The site on this bacterial pyridoxamine 5'-phosphate oxidase N-terminal domain-containing protein poses a problem of mixed chemistry. Nonpolar side chains on its helices and strands lie among acidic and basic ones, so a nanobody has to cover greasy surface without leaving charges buried and unpaired. Nothing here rests on binding measurements: every structure and outcome is a prediction.

Target sequence: MLTPEQERFIAMQRVARLATADARGQPHVVPVCFVFLGGGFYIPVDEKPKRTLRLKRLRNIQENPRVALLVDTYDEDWRGLAWVMVQGEAEVLEGGPECREAVAALREKYPQYRAMALEERPMVRIRPQRAIAWAFAAAEGQPS

Starting nanobody: EVQLVESGGGLVQAGGSLRLSCVASGIGSSLFSMAWYRQPPGNERDWVATIAFDQTAYADSVKGRFTVSRDNAKNTLYLQMNSLEPEDTATYYCWDYQRKIWGQGTLVTVSS

This is the structural model for those sequences.
Amino acid sequence: MLTPEQERFIAMQRVARLATADARGQPHVVPVCFVFLGGGFYIPVDEKPKRTLRLKRLRNIQENPRVALLVDTYDEDWRGLAWVMVQGEAEVLEGGPECREAVAALREKYPQYRAMALEERPMVRIRPQRAIAWAFAAAEGQPS
Amino acid sequence: EVQLVESGGGLVQAGGSLRLSCVASGIGSSLFSMAWYRQPPGNERDWVATIAFDQTAYADSVKGRFTVSRDNAKNTLYLQMNSLEPEDTATYYCWDYQRKIWGQGTLVTVSS
């Protein structure tokens, strides 16, 4: 599962890439804001409710709950390159105390969300099942 | 705003040891991917060591003599320098890969 160092890396990132797929396997990848809270990831949906029913990523999750979430950093000094990929299952939450907790954490991380009615919108929760991490610094000692 | 401040430099005899510190200050100043660089007098800035996750890497010239480490509770990066040689004389800088910021540097002078 995630190590403390991997969680620390993830917490420093402000954008992740969320990969979903439909039942036929068509991939879909978009940038997302997120929080890691209580061992899970929470990704807001900031569209109005009527438009959120048409979001491809939400339809994908309903058809296929397997998702991947990638966080990374880029530096021109490649010794600083690192990423973490989390694989897990996603669920669309419709409200309740868990959502309220996630919204509070999101507003702390992204003040821009304080002006948005996130409580009235669905929340994507990802339960991690597997994590893969890589850092260029380790590649000097890695087998090929 | 996060700032990095190095300390621990000074004059040391060849064969001696020093430990450098780089303290991150400011709101949200947690450290992760960090490096030490050094700039010898009249020369360009050279990479010394990197730490990311629990993994470290070193320039060939310092392997076995220098150790990079990080204390996450103190937001501090360290460089333990042993068996110092006159060629280690330089201004040492910490680098934060995530935030793309340098510290102001700390001078190490190794006398023969």

Numbering runs sequentially along each chain, not by an antibody scheme. Mutations are always in the nanobody, and each trial is compared with the baseline, the best design so far.

At the start, F32 in CDR1 rests on the target's helical F9 and M12, while F53 in CDR2 lies between that helix and the strands. CDR3 faces the target's acidic loop at D75 and D77, and framework R70 and N72 engage target E5.

## Trial 1: CDR2

T56->P with Y58->W leaves predicted binding about the same, and the baseline stays. T56 only grazes target A137, and Y58 has no consistent partner, so there may be little to lose. The variant cannot be placed reliably, leaving its contacts unknown.

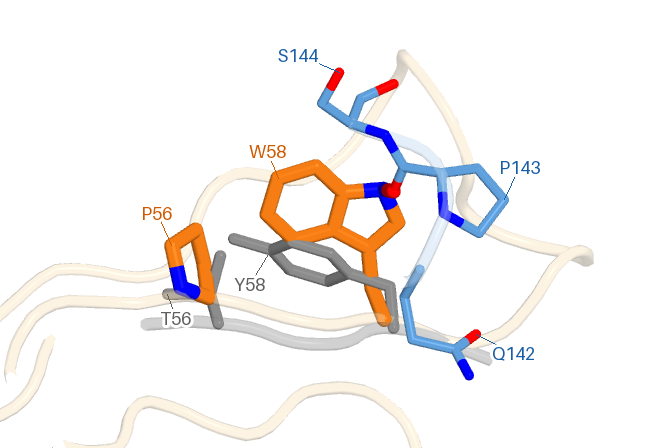
T56->P and Y58->W with target Q142, P143 and S144; in close-ups, old side chains are gray, new ones orange and target residues blue. Here and below, any dashes link polar atoms that lie close in one sampled model; a bond that most other predictions lack is treated as absent in the text.

## Trial 2: CDR2 and CDR3

Y58->N and Y97->K come out behind in the prediction and are dropped. Y97 lies against target D75, D77, R79 and G80, hydrogen-bonding to D77. Lysine might suit the acids, but it gives up the flat ring and brings positive charge near R79. With no dependable pose, that remains a guess.

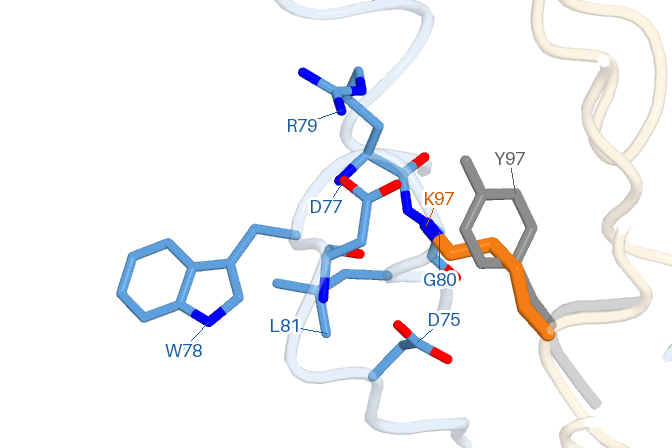
Y97->K laid onto the earlier pose, with target D75, D77, R79 and G80.

## Trial 3: CDR1 and CDR2

Together, F32->Y and F53->S are expected to hurt, so neither is kept. F53 spans target E5, Q6 and F9 on the helix and A82, V84, A133 and A135 on the strands. Serine probably leaves that space underfilled, while Y32 brings a hydroxyl toward nonpolar surface. The variant's position is uncertain.

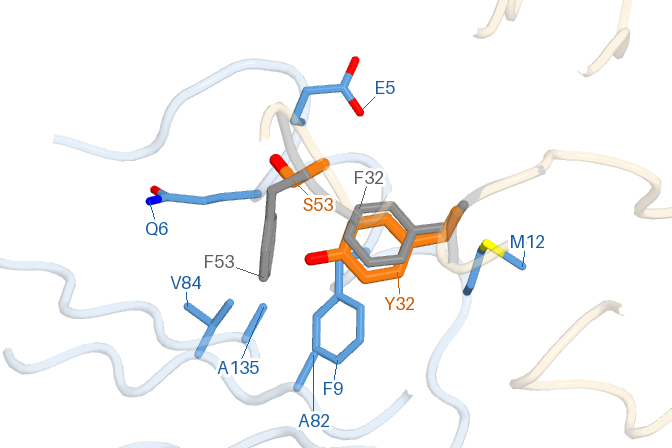
F32->Y and F53->S laid onto the earlier pose, with target F9, M12 and V84.

## Trial 4: CDR1 and CDR2

S33->R with A52->V is predicted to improve binding greatly and becomes the baseline. The original small residues merely brush target G80 and A135, respectively. R33 now lies against target F9 and T73 and hydrogen-bonds to the G80 backbone, while V52 meets G80 and A135. Both plausibly fill vacant space, though their shares cannot be separated. F32 also gains contact with target E5 and R8, while a few contacts elsewhere lapse.

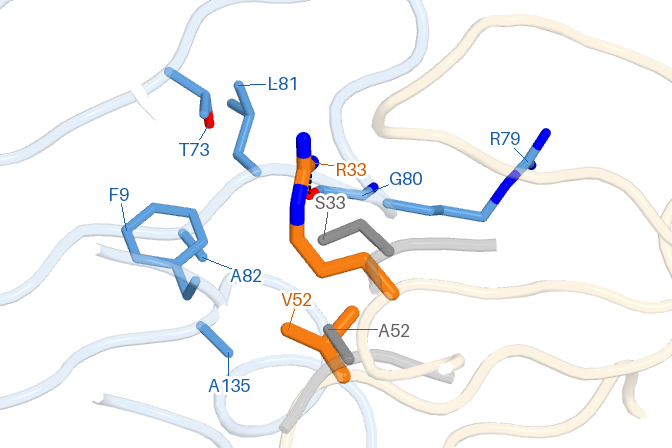
S33->R and A52->V with target F9, T73, G80 and A135.

## Trial 5: CDR3

The pair Y97->N and R99->F falls far behind in the prediction and is discarded. R99 hardly reaches target M12, whereas Y97 covers target R79 and G80. No trustworthy pose emerges, but the lost ring is the likelier cause.

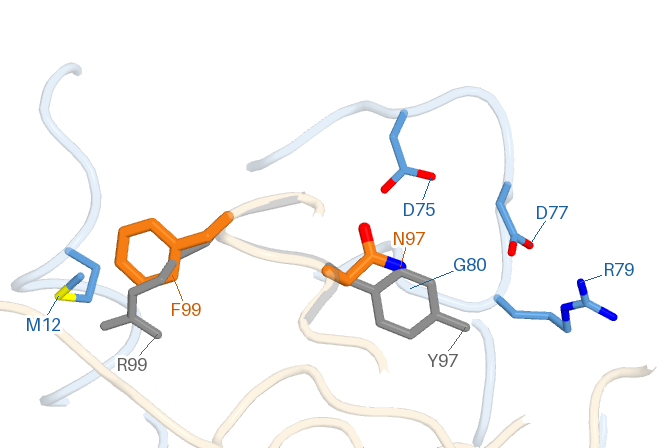
Y97->N and R99->F with target M12, R79 and G80.

## Trial 6: CDR1 and CDR2

R33->K plus T56->S is predicted to impair binding and is set aside. Lysine keeps the hydrogen bond to the target's G80 backbone and adds one to T73, but leaves F9. S56 loses a marginal touch on target A137. Positive charge alone may not replace arginine's broad, flat end.

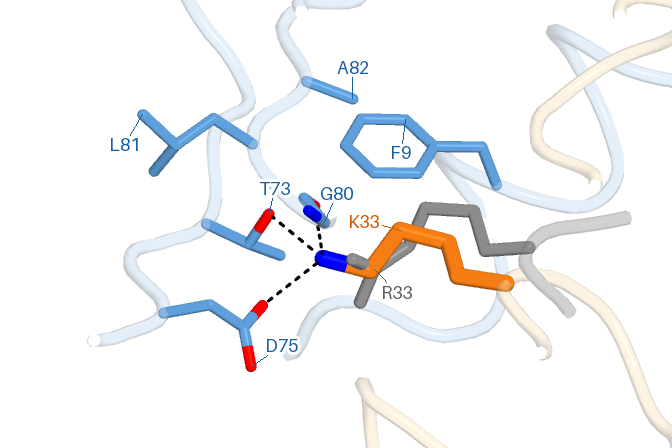
R33->K with target F9, T73 and G80.

## Trial 7: CDR1 and CDR3

With R33->F and K100->R, the design comes out behind in the prediction, and the baseline holds. Phenylalanine covers target F9, T73 and A82 but cannot hydrogen-bond to G80. R100 meanwhile loses lysine's salt bridge to target D75. Either polar loss could matter.

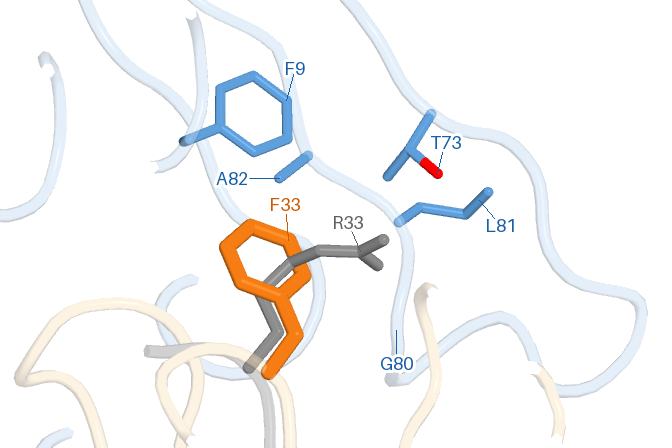
R33->F with target F9, T73, G80 and A82.

## Trial 8: CDR1 and CDR2

F32->V and Q55->R are expected to help, and both carry forward. Valine retains target R8, F9 and M12 while releasing E5, so a ring seems unnecessary here. R55 rests on target A138, as glutamine did. Q98 gains a hydrogen bond to the target's M12 backbone, perhaps because the smaller residue 32 lets the loops settle.

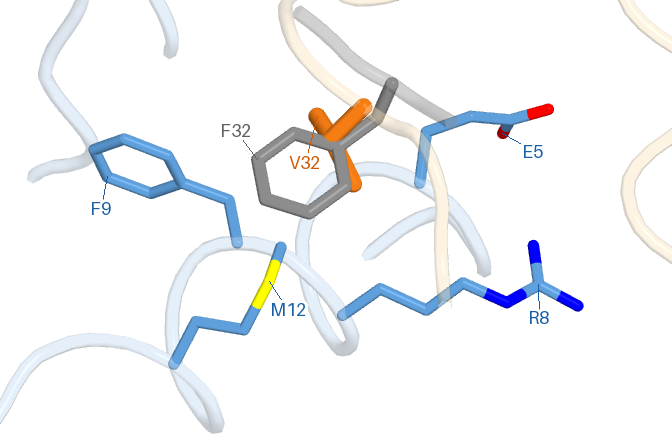
F32->V with target E5, R8, F9 and M12.

## Trial 9: CDR2 and CDR3

A large loss in predicted binding follows V52->T and Y97->N, which are not kept. Threonine still meets target A135. N97 hydrogen-bonds to target D75 and the G80 backbone but no longer covers D77 and R79. Hydrogen bonds from Y37 to target R79 and from Q98 to target M12 also vanish. Both variants carrying N97 fare badly, suggesting that polar contacts cannot replace tyrosine's broad face.

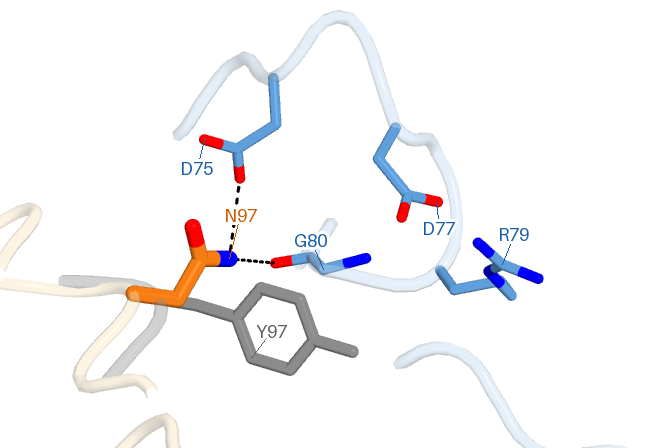
Y97->N with target D75, D77, R79 and G80.

## Trial 10: CDR1 and CDR2

V32->R with T50->D is expected to hurt severely and is rejected. Arginine replaces a nonpolar contact beside target R8, risking repulsion. Aspartate adds charge where T50 skims target R79 and A137, possibly with poor access to water. Without a reliable pose, neither explanation can be checked.

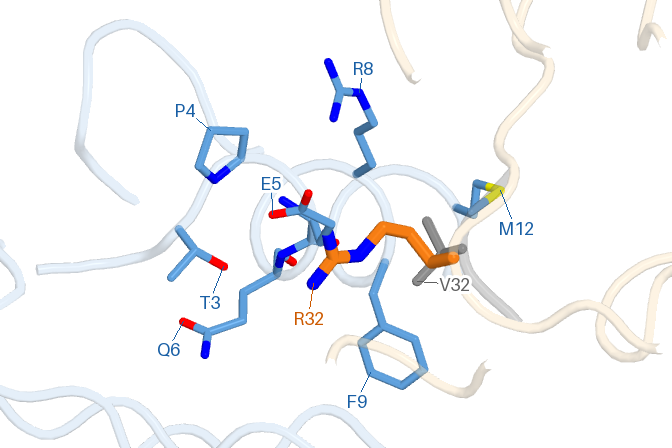
V32->R laid onto the earlier pose, with target R8, F9 and M12.

## Trial 11: CDR2 and CDR3

The prediction puts F53->R and K100->H far behind, leaving the baseline in place. Although target E5 is close, R53 would carry charge toward the nonpolar F9 and V84. Histidine is also unlikely to preserve K100's salt bridge to target D75. Again the pose is unresolved.

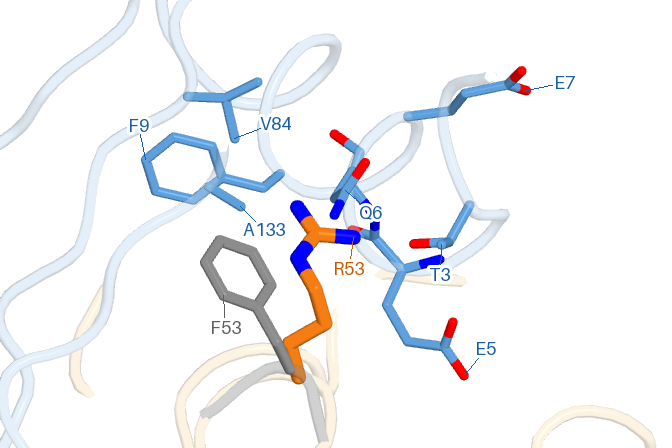
F53->R laid onto the earlier pose, with target E5, F9 and V84.

## Trial 12: CDR2 and CDR3

F53->Y and R99->Y make no clear difference to predicted binding and are not adopted. Y53 keeps phenylalanine's contacts, reaches target A135 and hydrogen-bonds to the backbone of target W83 and W134. Y99 settles on target M12 as V32 leaves it. The new hydrogen bonds may only repay the cost of removing water from the hydroxyl.

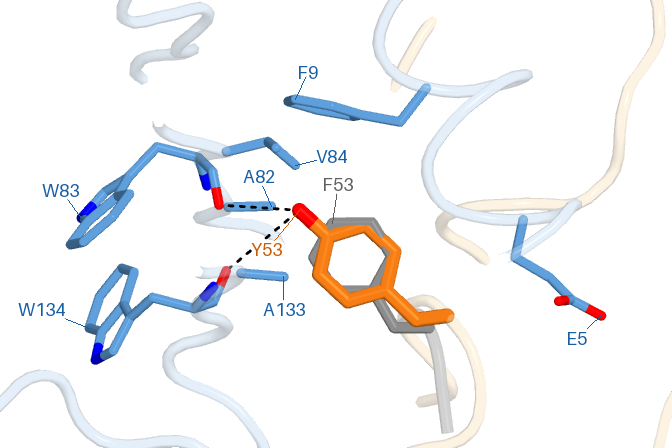
F53->Y with target F9, W83, V84 and W134.

## Trial 13: CDR1 and CDR2

Combining R33->H with R55->Q is predicted to impair binding, so the baseline remains. Histidine preserves the contacts with target F9, T73 and G80 and adds a hydrogen bond to T73, while Q55 stays on target A138. These contacts do not explain the loss, though elsewhere V52 leaves target A135 and Y37 loses its bond to target R79.

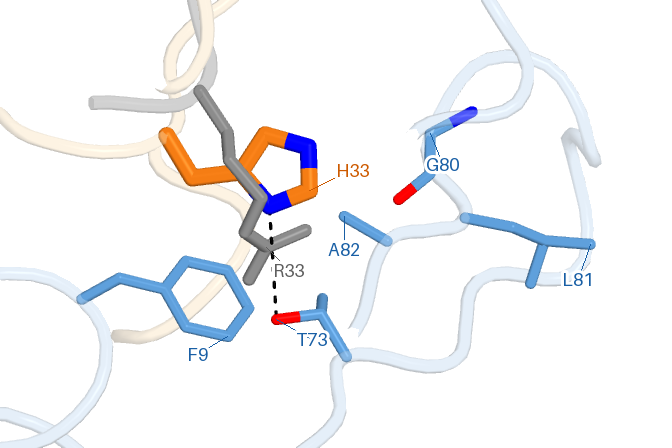
R33->H with target F9, T73 and G80.

## Trial 14: CDR2 and CDR3

Predicted binding is essentially unchanged by R55->N and K100->M, and neither is retained. N55 touches target A137 as well as A138, while M100 abandons target D75. Either that salt bridge is worth little, or the change at 55 offsets its loss.

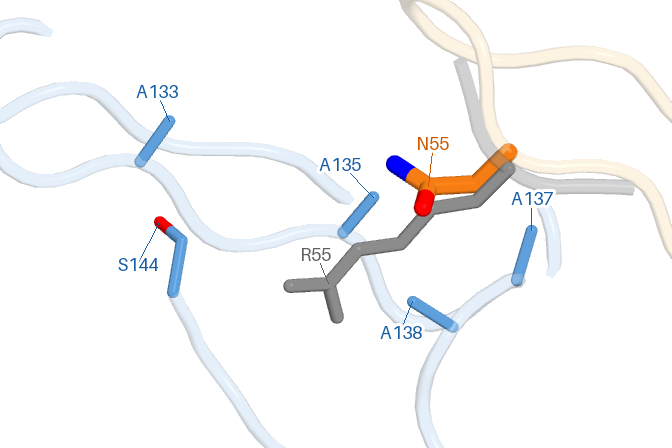
R55->N with target A137 and A138.

## Trial 15: CDR1 and CDR3

S30->I together with Q98->K comes out behind in the prediction and goes no further. Isoleucine adds target M12 to serine's contact with R8. Lysine still leans on M12 but loses glutamine's hydrogen bonds to its backbone and to target Q13, which probably outweighs the added packing.

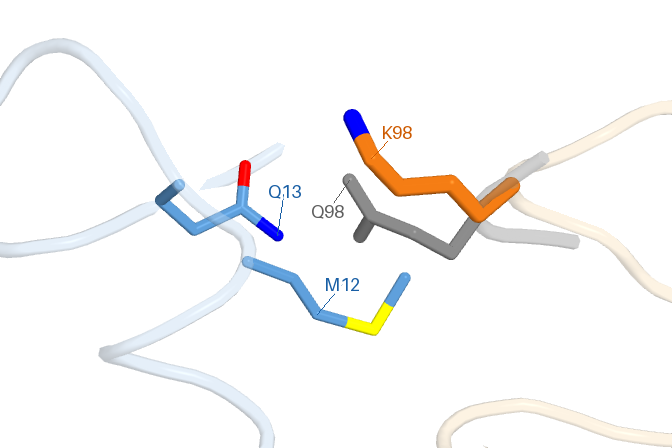
Q98->K with target M12 and Q13.

## Trial 16: CDR2

V52->L and R55->Q are expected to hurt and are left behind. Leucine keeps target A135 and adds G80, and Q55 keeps target A138, so the contacts offer no clear reason. Leucine may fit less well, but the return to Q55, shared with trial 13, could also be responsible.

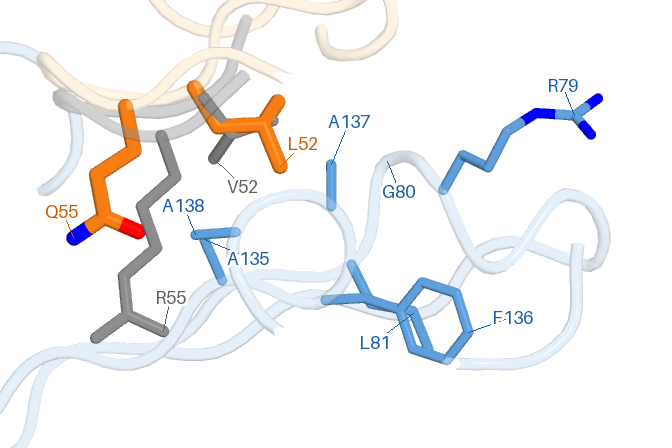
V52->L and R55->Q with target G80, A135 and A138.

## Trial 17: CDR2

F53->M with R55->I comes out ahead in the prediction and becomes the baseline. Methionine keeps target E5, Q6, F9 and V84 while releasing A82 and A133. Isoleucine extends from target A138 across A135 and A137, a good match for their methyl groups. D54 now lies against target T3 and E5, hydrogen-bonding to T3. The gain may reflect the whole loop reseating.

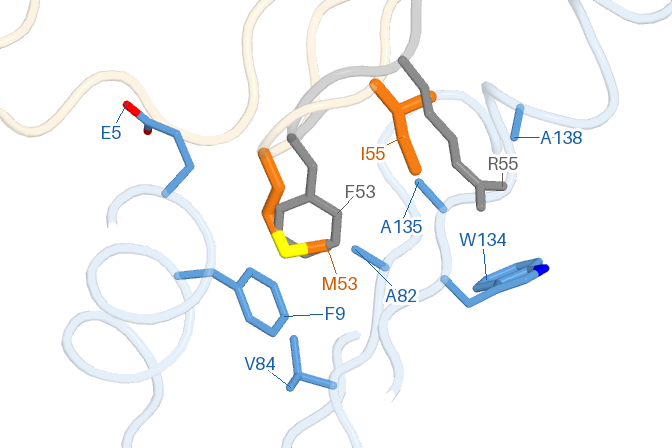
F53->M and R55->I with target F9, V84, A135 and A138.

## Trial 18: CDR2 and CDR3

D54->T plus Y97->H is predicted to impair binding and is not kept. Threonine removes a negative charge near target E5 but loses the hydrogen bond to T3. Histidine bonds to target D75 and retains D77 and G80, yet leaves R79 uncovered. Either loss could contribute.

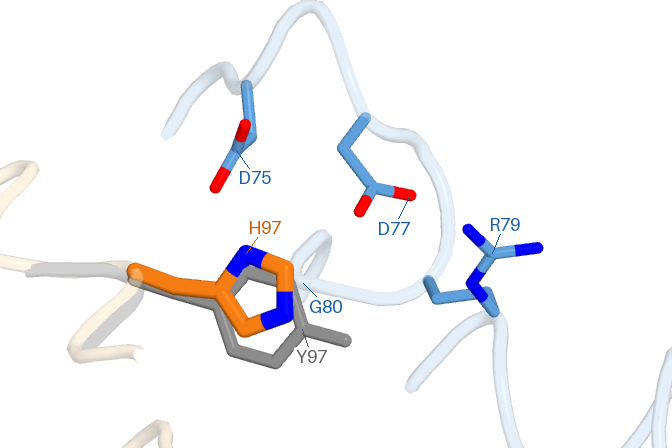
Y97->H with target D75, D77, R79 and G80.

## What the target wants

The best design is that of trial 17, carrying F32->V, S33->R, A52->V, F53->M and Q55->I. It comes out far ahead of the start in the prediction, with a confidently modelled interface.

Final nanobody: EVQLVESGGGLVQAGGSLRLSCVASGIGSSLVRMAWYRQPPGNERDWVATIVMDITAYADSVKGRFTVSRDNAKNTLYLQMNSLEPEDTATYYCWDYQRKIWGQGTLVTVSS

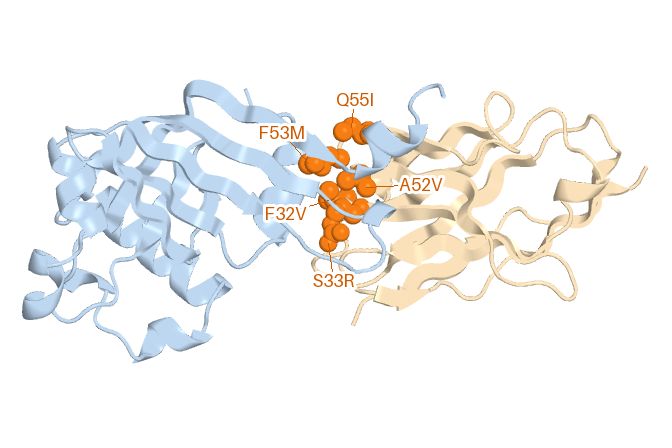
The final complex, with the target pale blue, the nanobody pale orange and side chains that differ from the start as orange spheres.

Mutations always came in pairs, so preferences at single positions are inferences. The predictions favor nonpolar cover of the helix and strands: valine at 32 against target R8, F9 and M12, methionine or an aromatic ring at 53 against F9 and V84, and valine at 52 with isoleucine at 55 over the alanines A135, A137 and A138.

Around these, they favor side chains that combine packing with polarity: arginine at 33 for target F9 and the G80 backbone, tyrosine at 97 across D77, R79 and G80, glutamine at 98 for M12 and Q13, and aspartate at 54 for T3. Framework Y37, W47, R70 and N72 support the interface but were never varied.

The predictions argue against arginine at 32 or 53, serine at 53, and replacing R33 or Y97, even when the substitute offers extra hydrogen bonds.